A protein surface crowded with lysines and arginines, yet broken by acidic and hydrophobic patches, poses a mixed problem: a binder has to accommodate the charges while covering nonpolar groups. The site considered here belongs to a bacterial DUF6883 domain-containing protein, and the binder is a helical miniprotein of 91 residues. All structures and binding effects described here are computed, not measured.

Target sequence: MRLPNGENAIVDIRKLTEYCLNFDDLRGRHKARVFASALGITVANAAEFREQLLHVAATTESAVVGESDAFGQRYVIDFSWTTAEGTAPIRSTWIVLTDEENPRLTSCYVLKRRQDA

Starting binder: RRRRRLRRRARRRLQRLYRRYRRSGGDPAGRRRFRAAVAAAIAKFEEMLDELEEEEEEEDENGDEEELEEEIDQLDEIYETLNYILEKLAD

The predicted pose of the binder on its target:
Amino acid sequence: MRLPNGENAIVDIRKLTEYCLNFDDLRGRHKARVFASALGITVANAAEFREQLLHVAATTESAVVGESDAFGQRYVIDFSWTTAEGTAPIRSTWIVLTDEENPRLTSCYVLKRRQDA
Amino acid sequence: RRRRRLRRRARRRLQRLYRRYRRSGGDPAGRRRFRAAVAAAIAKFEEMLDELEEEEEEEDENGDEEELEEEIDQLDEIYETLNYILEKLAD
């Protein structure tokens, strides 16, 4: 499906630079390690990655409806991205908060390669 | 597994606190209790990650790293959701 209001999606760059791509963050350093090794994505190119996430949110046809609860409605978008380092699948997670309309990025990480074929 | 049980318990507690906070009209004490509960839950999961990081120094190739990342992602999703809600309710 399309991500509802995906053209108005919100990606706070600090979610990338301080969490998902931050080698020193206790919660995110595992994600950061894989982003760097699989795709060469680090804080140095976080702005380009943010633009890719916004593009995916605006254009995807493959969003999957996630859990809904008191906080809001969740969605998952898996997409492949190719860089000079390689190609890997990325999972991005989003929420539309209760009483809001626009999806917000909550997390993203590289899915462990199995057989990308 | 122990991490999965901790995650579920923390999530249920946060949802109960959030509902109580909403019913109270969003009073400042309820907001502080809710924020404190979120911080405590995240700290517990960060402690679990520290333990796994020590084990992972040998490079875990069995897929446990993937399961751990999904557990962290679910907690981060709750944390980020709560940050947005608290910011929205800061009037």

At the start, binder helix 1 lies against target Asp69, Ala70 and Phe71, while helix 2 meets the stretch from target Leu26 to Arg33. Helix 3 spans the site, reaching target Lys15, Phe71, Arg74 and Lys112, among others. Each round makes one or more substitutions in the parent, the best design so far.

## Round 1: Y84M

For Y84M, predicted binding to the target is higher. In helix 3, the binder's Tyr84 rests against target Leu97 and Arg104; methionine keeps Arg104 and exchanges Leu97 for Thr106. A slimmer, flexible side chain may settle more easily onto these strands. Helix 1 also gains contacts, including a hydrogen bond from binder Gln15 to the backbone of target Ala70. This variant becomes the parent.

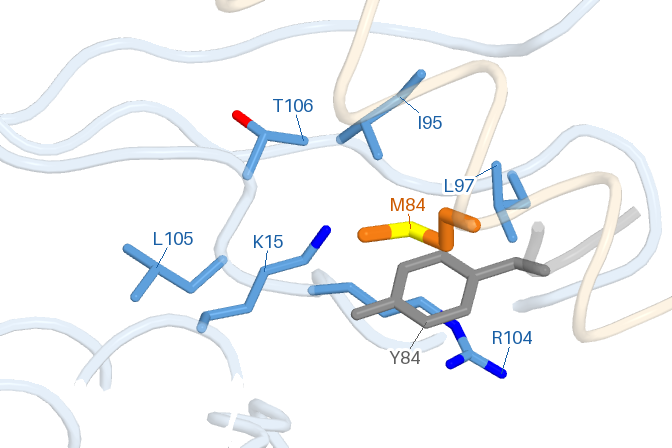
Y84M, with the old side chain in gray, the new one in orange, and target residues including Leu97, Arg104 and Thr106 in blue. The close-ups each come from a single predicted structure, whose polar contacts are dashed; the text counts only contacts that most of the models share.

## Round 2: L14K

L14K is likely a setback for modelled binding. The binder's Leu14, in helix 1, only grazes target Phe71, and the lysine variant cannot be placed reliably on the target. One possibility is that leucine supports the binder's own packing, which a charge would disturb. The parent keeps Leu14.

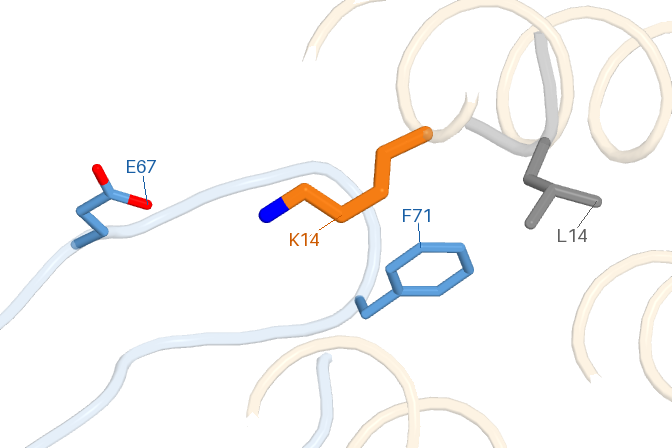
L14K, overlaid on the parent's pose, with target Glu67 and Phe71.

## Round 3: D76E

The D76E variant's predicted affinity seems about the same as the parent's. Either acid at this helix 3 position hydrogen-bonds to target Tyr19 and forms a salt bridge with target Lys31, which may explain the tolerance. Glutamate gives up aspartate's salt bridge to target Arg27, though it still touches that residue. The substitution is not adopted in this round.

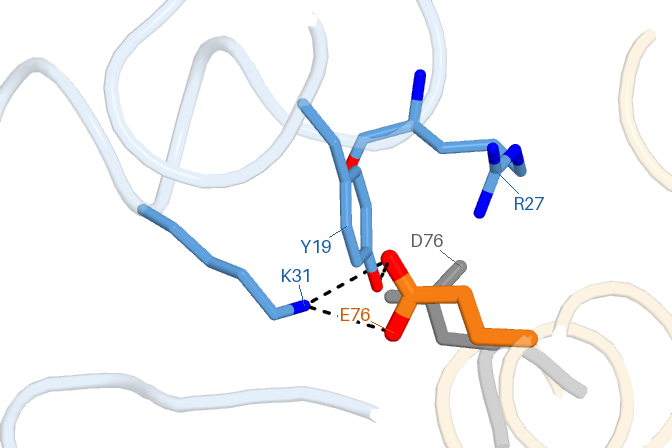
D76E beside target Tyr19, Arg27 and Lys31.

## Round 4: E56I

Consider E56I, which tends to improve computed binding. The binder's Glu56, in helix 2, just brushes target His30, and isoleucine has no persistent target partner in this model, so direct contacts do not explain the gain. The effect may be indirect: binder Asp73 gains a hydrogen bond to target Tyr109, and binder Thr81 meets target Ile95. E56I is carried forward.

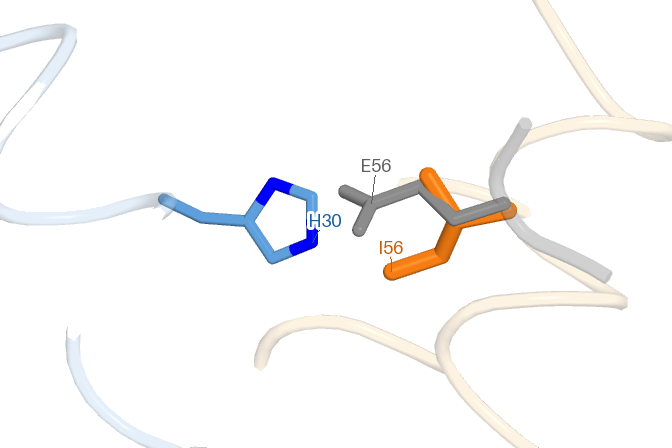
E56I with target His30.

## Round 5: D50E, D73R and D76E

For D50E, D73R and D76E together, predicted binding is much higher. In helix 2, Glu50 lies against target Leu26, which the shorter aspartate hardly reaches. In helix 3, Arg73 stays against target Tyr109 but loses aspartate's hydrogen bond to it and the salt bridge to target Lys31. Binder Glu76 keeps its bonds to target Tyr19 and Lys31, drops the Arg27 bridge and reaches Ser107.

Longer side chains may fit this stretch better, but none can be credited individually, and D76E alone makes little difference in round 3. All three enter the parent.

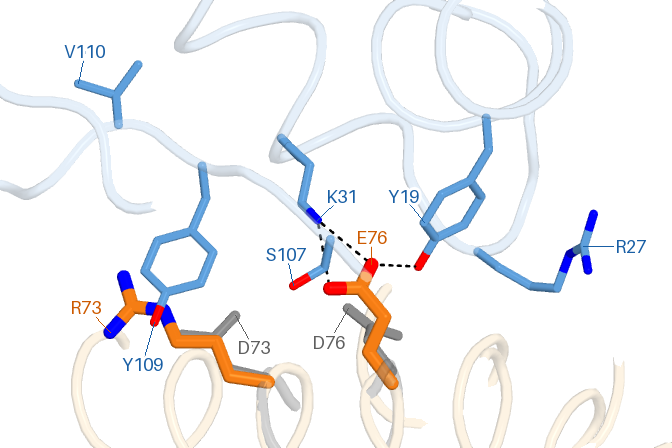
D76E and D73R among target Tyr19, Arg27, Lys31, Ser107 and Tyr109.

## Round 6: Q15E

Q15E is likely a wash for predicted affinity. Like glutamine, glutamate at this helix 1 position touches target Asp69, Ala70 and Phe71 and hydrogen-bonds to the Ala70 backbone. It brings a negative charge near Asp69, but the similar shape apparently preserves the fit. Gln15 stays.

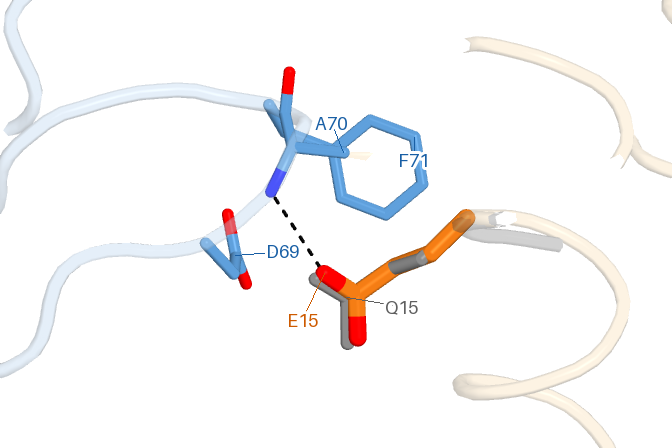
Q15E next to target Asp69, Ala70 and Phe71.

## Round 7: E76D, Y79F and M84Y

With E76D, Y79F and M84Y, computed affinity appears far lower than the parent's. All three lie in helix 3. Asp76 regains a salt bridge to target Arg27, while Phe79, lacking tyrosine's hydroxyl, touches that arginine without the former hydrogen bond. Tyr84 leaves target Ile95, picks up Lys15 and Leu105, and hydrogen-bonds to the latter's backbone.

Binder Glu46 and Glu53 also stop packing against target Arg27. Round 1 makes the return of Tyr84 a plausible contributor, though the causes cannot be separated. The parent is unchanged.

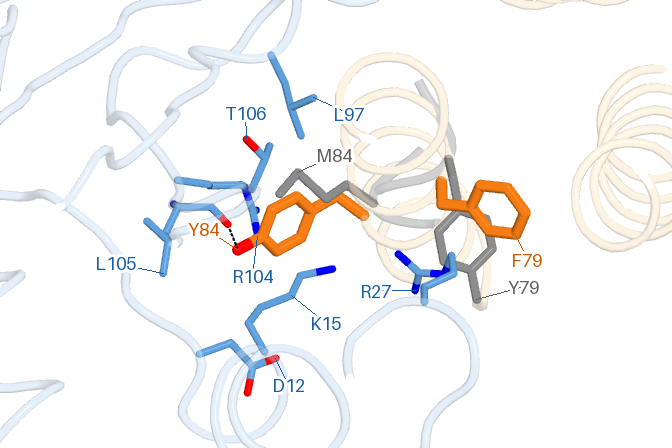
M84Y and Y79F with target residues including Lys15, Arg27, Arg104 and Leu105.

## Round 8: E53T

Consider E53T, which is predicted to improve binding. In helix 2, Glu53 lies along target Leu26, Arg27 and Gly28 and hydrogen-bonds to the His30 backbone. Threonine instead bonds to the backbone of target Arg27 and leans on Arg29, suggesting that a short hydroxyl side chain suits this spot despite the positive charges around it. Binder Glu76 also turns its contact with target Ser107 into a hydrogen bond. E53T is kept.

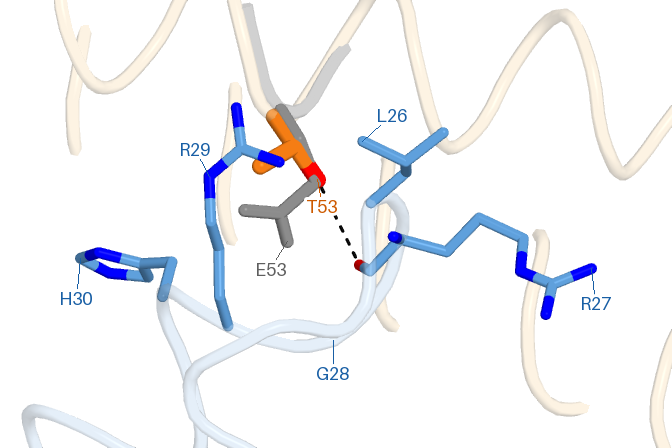
E53T alongside the target segment from Leu26 to His30.

## Round 9: I72F

For I72F, modelled binding is essentially steady. Ile72, in helix 3, makes no lasting target contact, whereas the larger phenylalanine reaches target Arg27 and His30. Meanwhile, hydrogen bonds from binder Glu69 to target His30 and from binder Glu77 to target Thr93 disappear, so gains and losses may cancel. The parent retains Ile72.

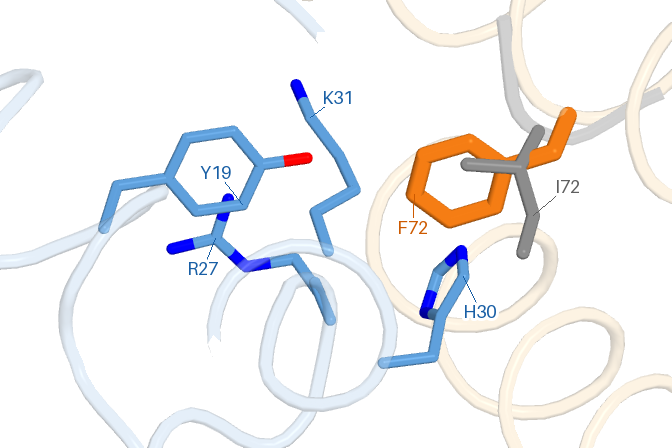
I72F near target Tyr19, Arg27, His30 and Lys31.

## Round 10: I85V

I85V is expected to be a wash for binding. Both branched, nonpolar side chains sit against target Phe71 from helix 3, so this position seems able to spare a carbon. Elsewhere, binder Glu66 gains a salt bridge to target Arg114, and binder Met84 loses touch with target Leu97. Ile85 remains.

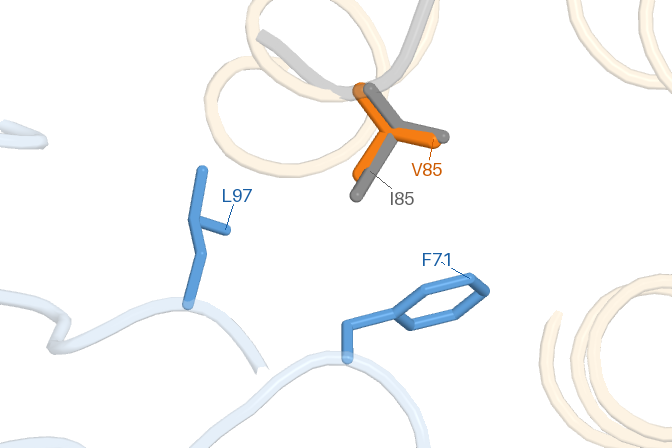
I85V with target Phe71 and Leu97.

## Round 11: Q15E

Made in the parent that now carries Thr53, Q15E seemingly leaves predicted affinity about the same. Glutamate again reproduces glutamine's contacts with target Asp69, Ala70 and Phe71, including the backbone hydrogen bond. The nearby like charge on Asp69 carries no evident net cost in either background. The substitution is set aside.

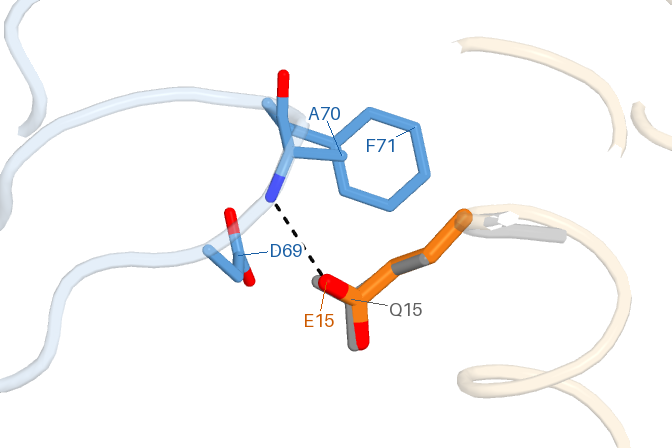
Q15E against the target segment from Asp69 to Phe71.

## Round 12: E65R, E69G and E76A

Consider E65R, E69G and E76A, which together greatly worsen predicted binding. In the parent's helix 3, Glu65 and Glu69 both pair with target Lys112, and Glu69 hydrogen-bonds to target His30. Neither Arg65 nor Gly69 holds a stable target contact. Binder Ala76 touches target Tyr19 and Arg27 but cannot make glutamate's bonds to Tyr19, Ser107 and Lys31.

Removing these carboxylates from a basic surface is the probable cause, and glycine may also loosen the helix, although each substitution's share is unknown. None is retained.

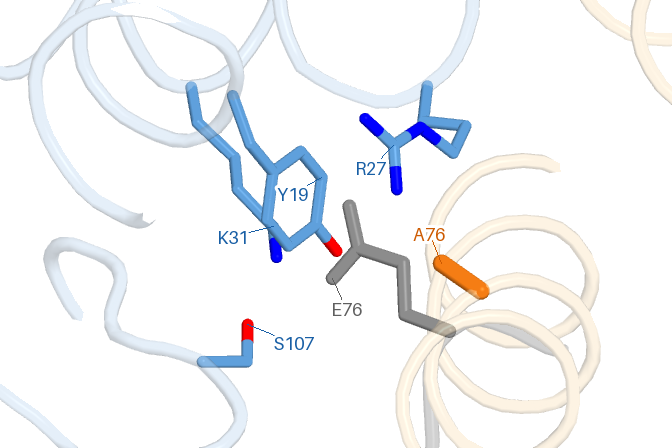
E76A amid target Tyr19, Arg27, Lys31 and Ser107.

## Round 13: Y18H, E54S and E77R

For Y18H, E54S and E77R combined, computed binding is much lower. In helix 1, His18 keeps tyrosine's contact with target Phe71 and replaces packing against Ala70 with a hydrogen bond to its backbone. Position 54, in helix 2, only skims target Arg29 before and after. In helix 3, Glu77 pairs with target Arg74, hydrogen-bonds to Thr93 and touches Thr106, whereas arginine merely rests on Thr93.

Charge reversal beside target Arg74 is a reasonable suspect, but it is never tested alone, and binder Gln15 and Glu76 lose hydrogen bonds too. The parent stands.

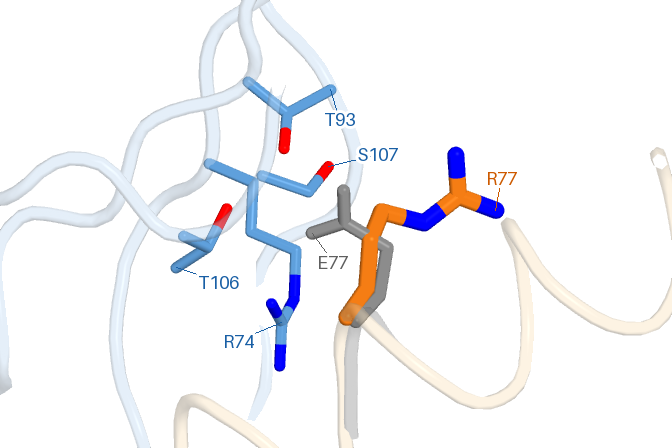
E77R with target Arg74, Thr93, Thr106 and Ser107.

## Round 14: I85N

I85N is likely a setback for predicted binding. Asparagine still meets target Phe71, but presents a polar amide to the aromatic ring. Binder Glu77 and Thr81 also lose their hydrogen bonds to target Thr93 and Arg74, respectively. Since valine is tolerated, nonpolar character seems to matter more here than exact size. Ile85 is kept.

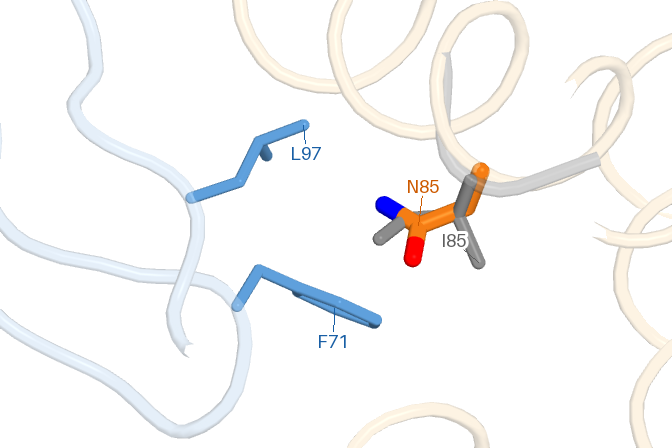
I85N beside target Phe71 and Leu97.

## Round 15: L14A

The L14A variant's modelled affinity appears lower than the parent's. Both side chains make only marginal contact with target Phe71, yet with alanine, binder Ile78 loses that ring and binder Met84 loses target Leu97. Taken with L14K, this suggests that leucine's nonpolar bulk holds other interface residues in position. The parent keeps Leu14.

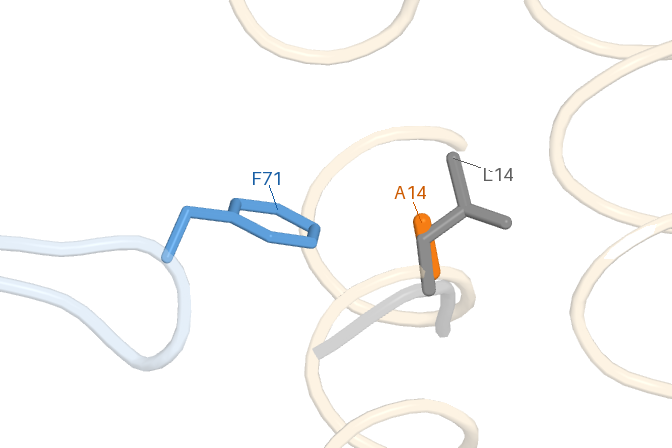
L14A with target Phe71.

## Round 16: I78E

Consider I78E, which tends to worsen computed binding. Ile78, in helix 3, lies against target Phe71, while glutamate finds no steady target partner. The substitution probably weakens the hydrophobic enclosure around the ring by putting a charge into it. Binder Glu76 also loses its hydrogen bond to target Ser107. I78E is discarded.

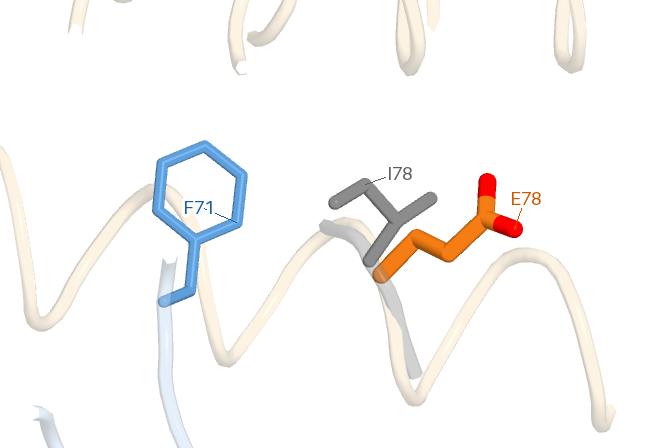
I78E with target Phe71.

## The resulting design

The best design is the one from round 8, which carries D50E, E53T, E56I, D73R, D76E and Y84M. It is predicted to bind far better than the starting design, and its interface is modelled with confidence.

Final binder: RRRRRLRRRARRRLQRLYRRYRRSGGDPAGRRRFRAAVAAAIAKFEEMLEELTEEIEEEDENGDEEELEEEIRQLEEIYETLNMILEKLAD

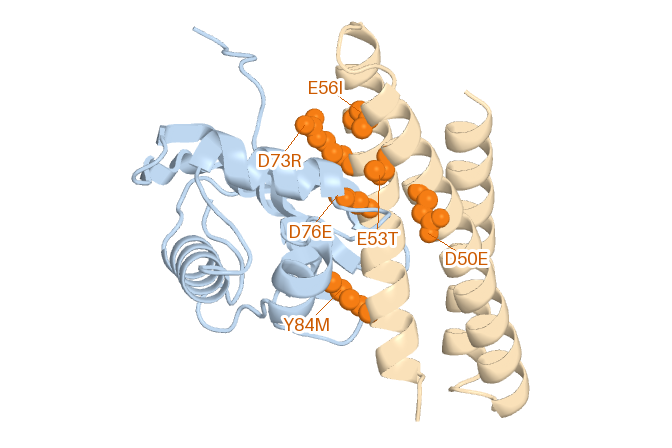
The final complex, with the target in pale blue, the binder in pale orange and side chains that differ from the start as orange spheres.

## What the predictions favor

The predictions favor a nonpolar enclosure around target Phe71, lined by binder Tyr18, Phe34, Ile78, Leu82 and Ile85 and apparently supported by Leu14. Valine also serves at position 85. At position 84, facing target Ile95, Leu97 and Arg104, methionine is preferred to tyrosine.

Along helix 3, they favor acids with specific partners: binder Glu65 and Glu69 for target Lys112, an acid at 76 for target Tyr19 and Lys31, and binder Glu77 for target Arg74. The case for keeping these charges rests on combined substitutions, as does the case for binder Glu50 and Arg73. In helix 2, facing the target's Arg27 to His30 stretch, threonine at 53 and isoleucine at 56 each fare better than glutamate, so a basic neighborhood does not always call for an acid.

The changes to avoid, by these predictions, are shrinking or charging binder Leu14, putting polar or charged groups at 78 or 85, and stripping or reversing the paired acids of helix 3.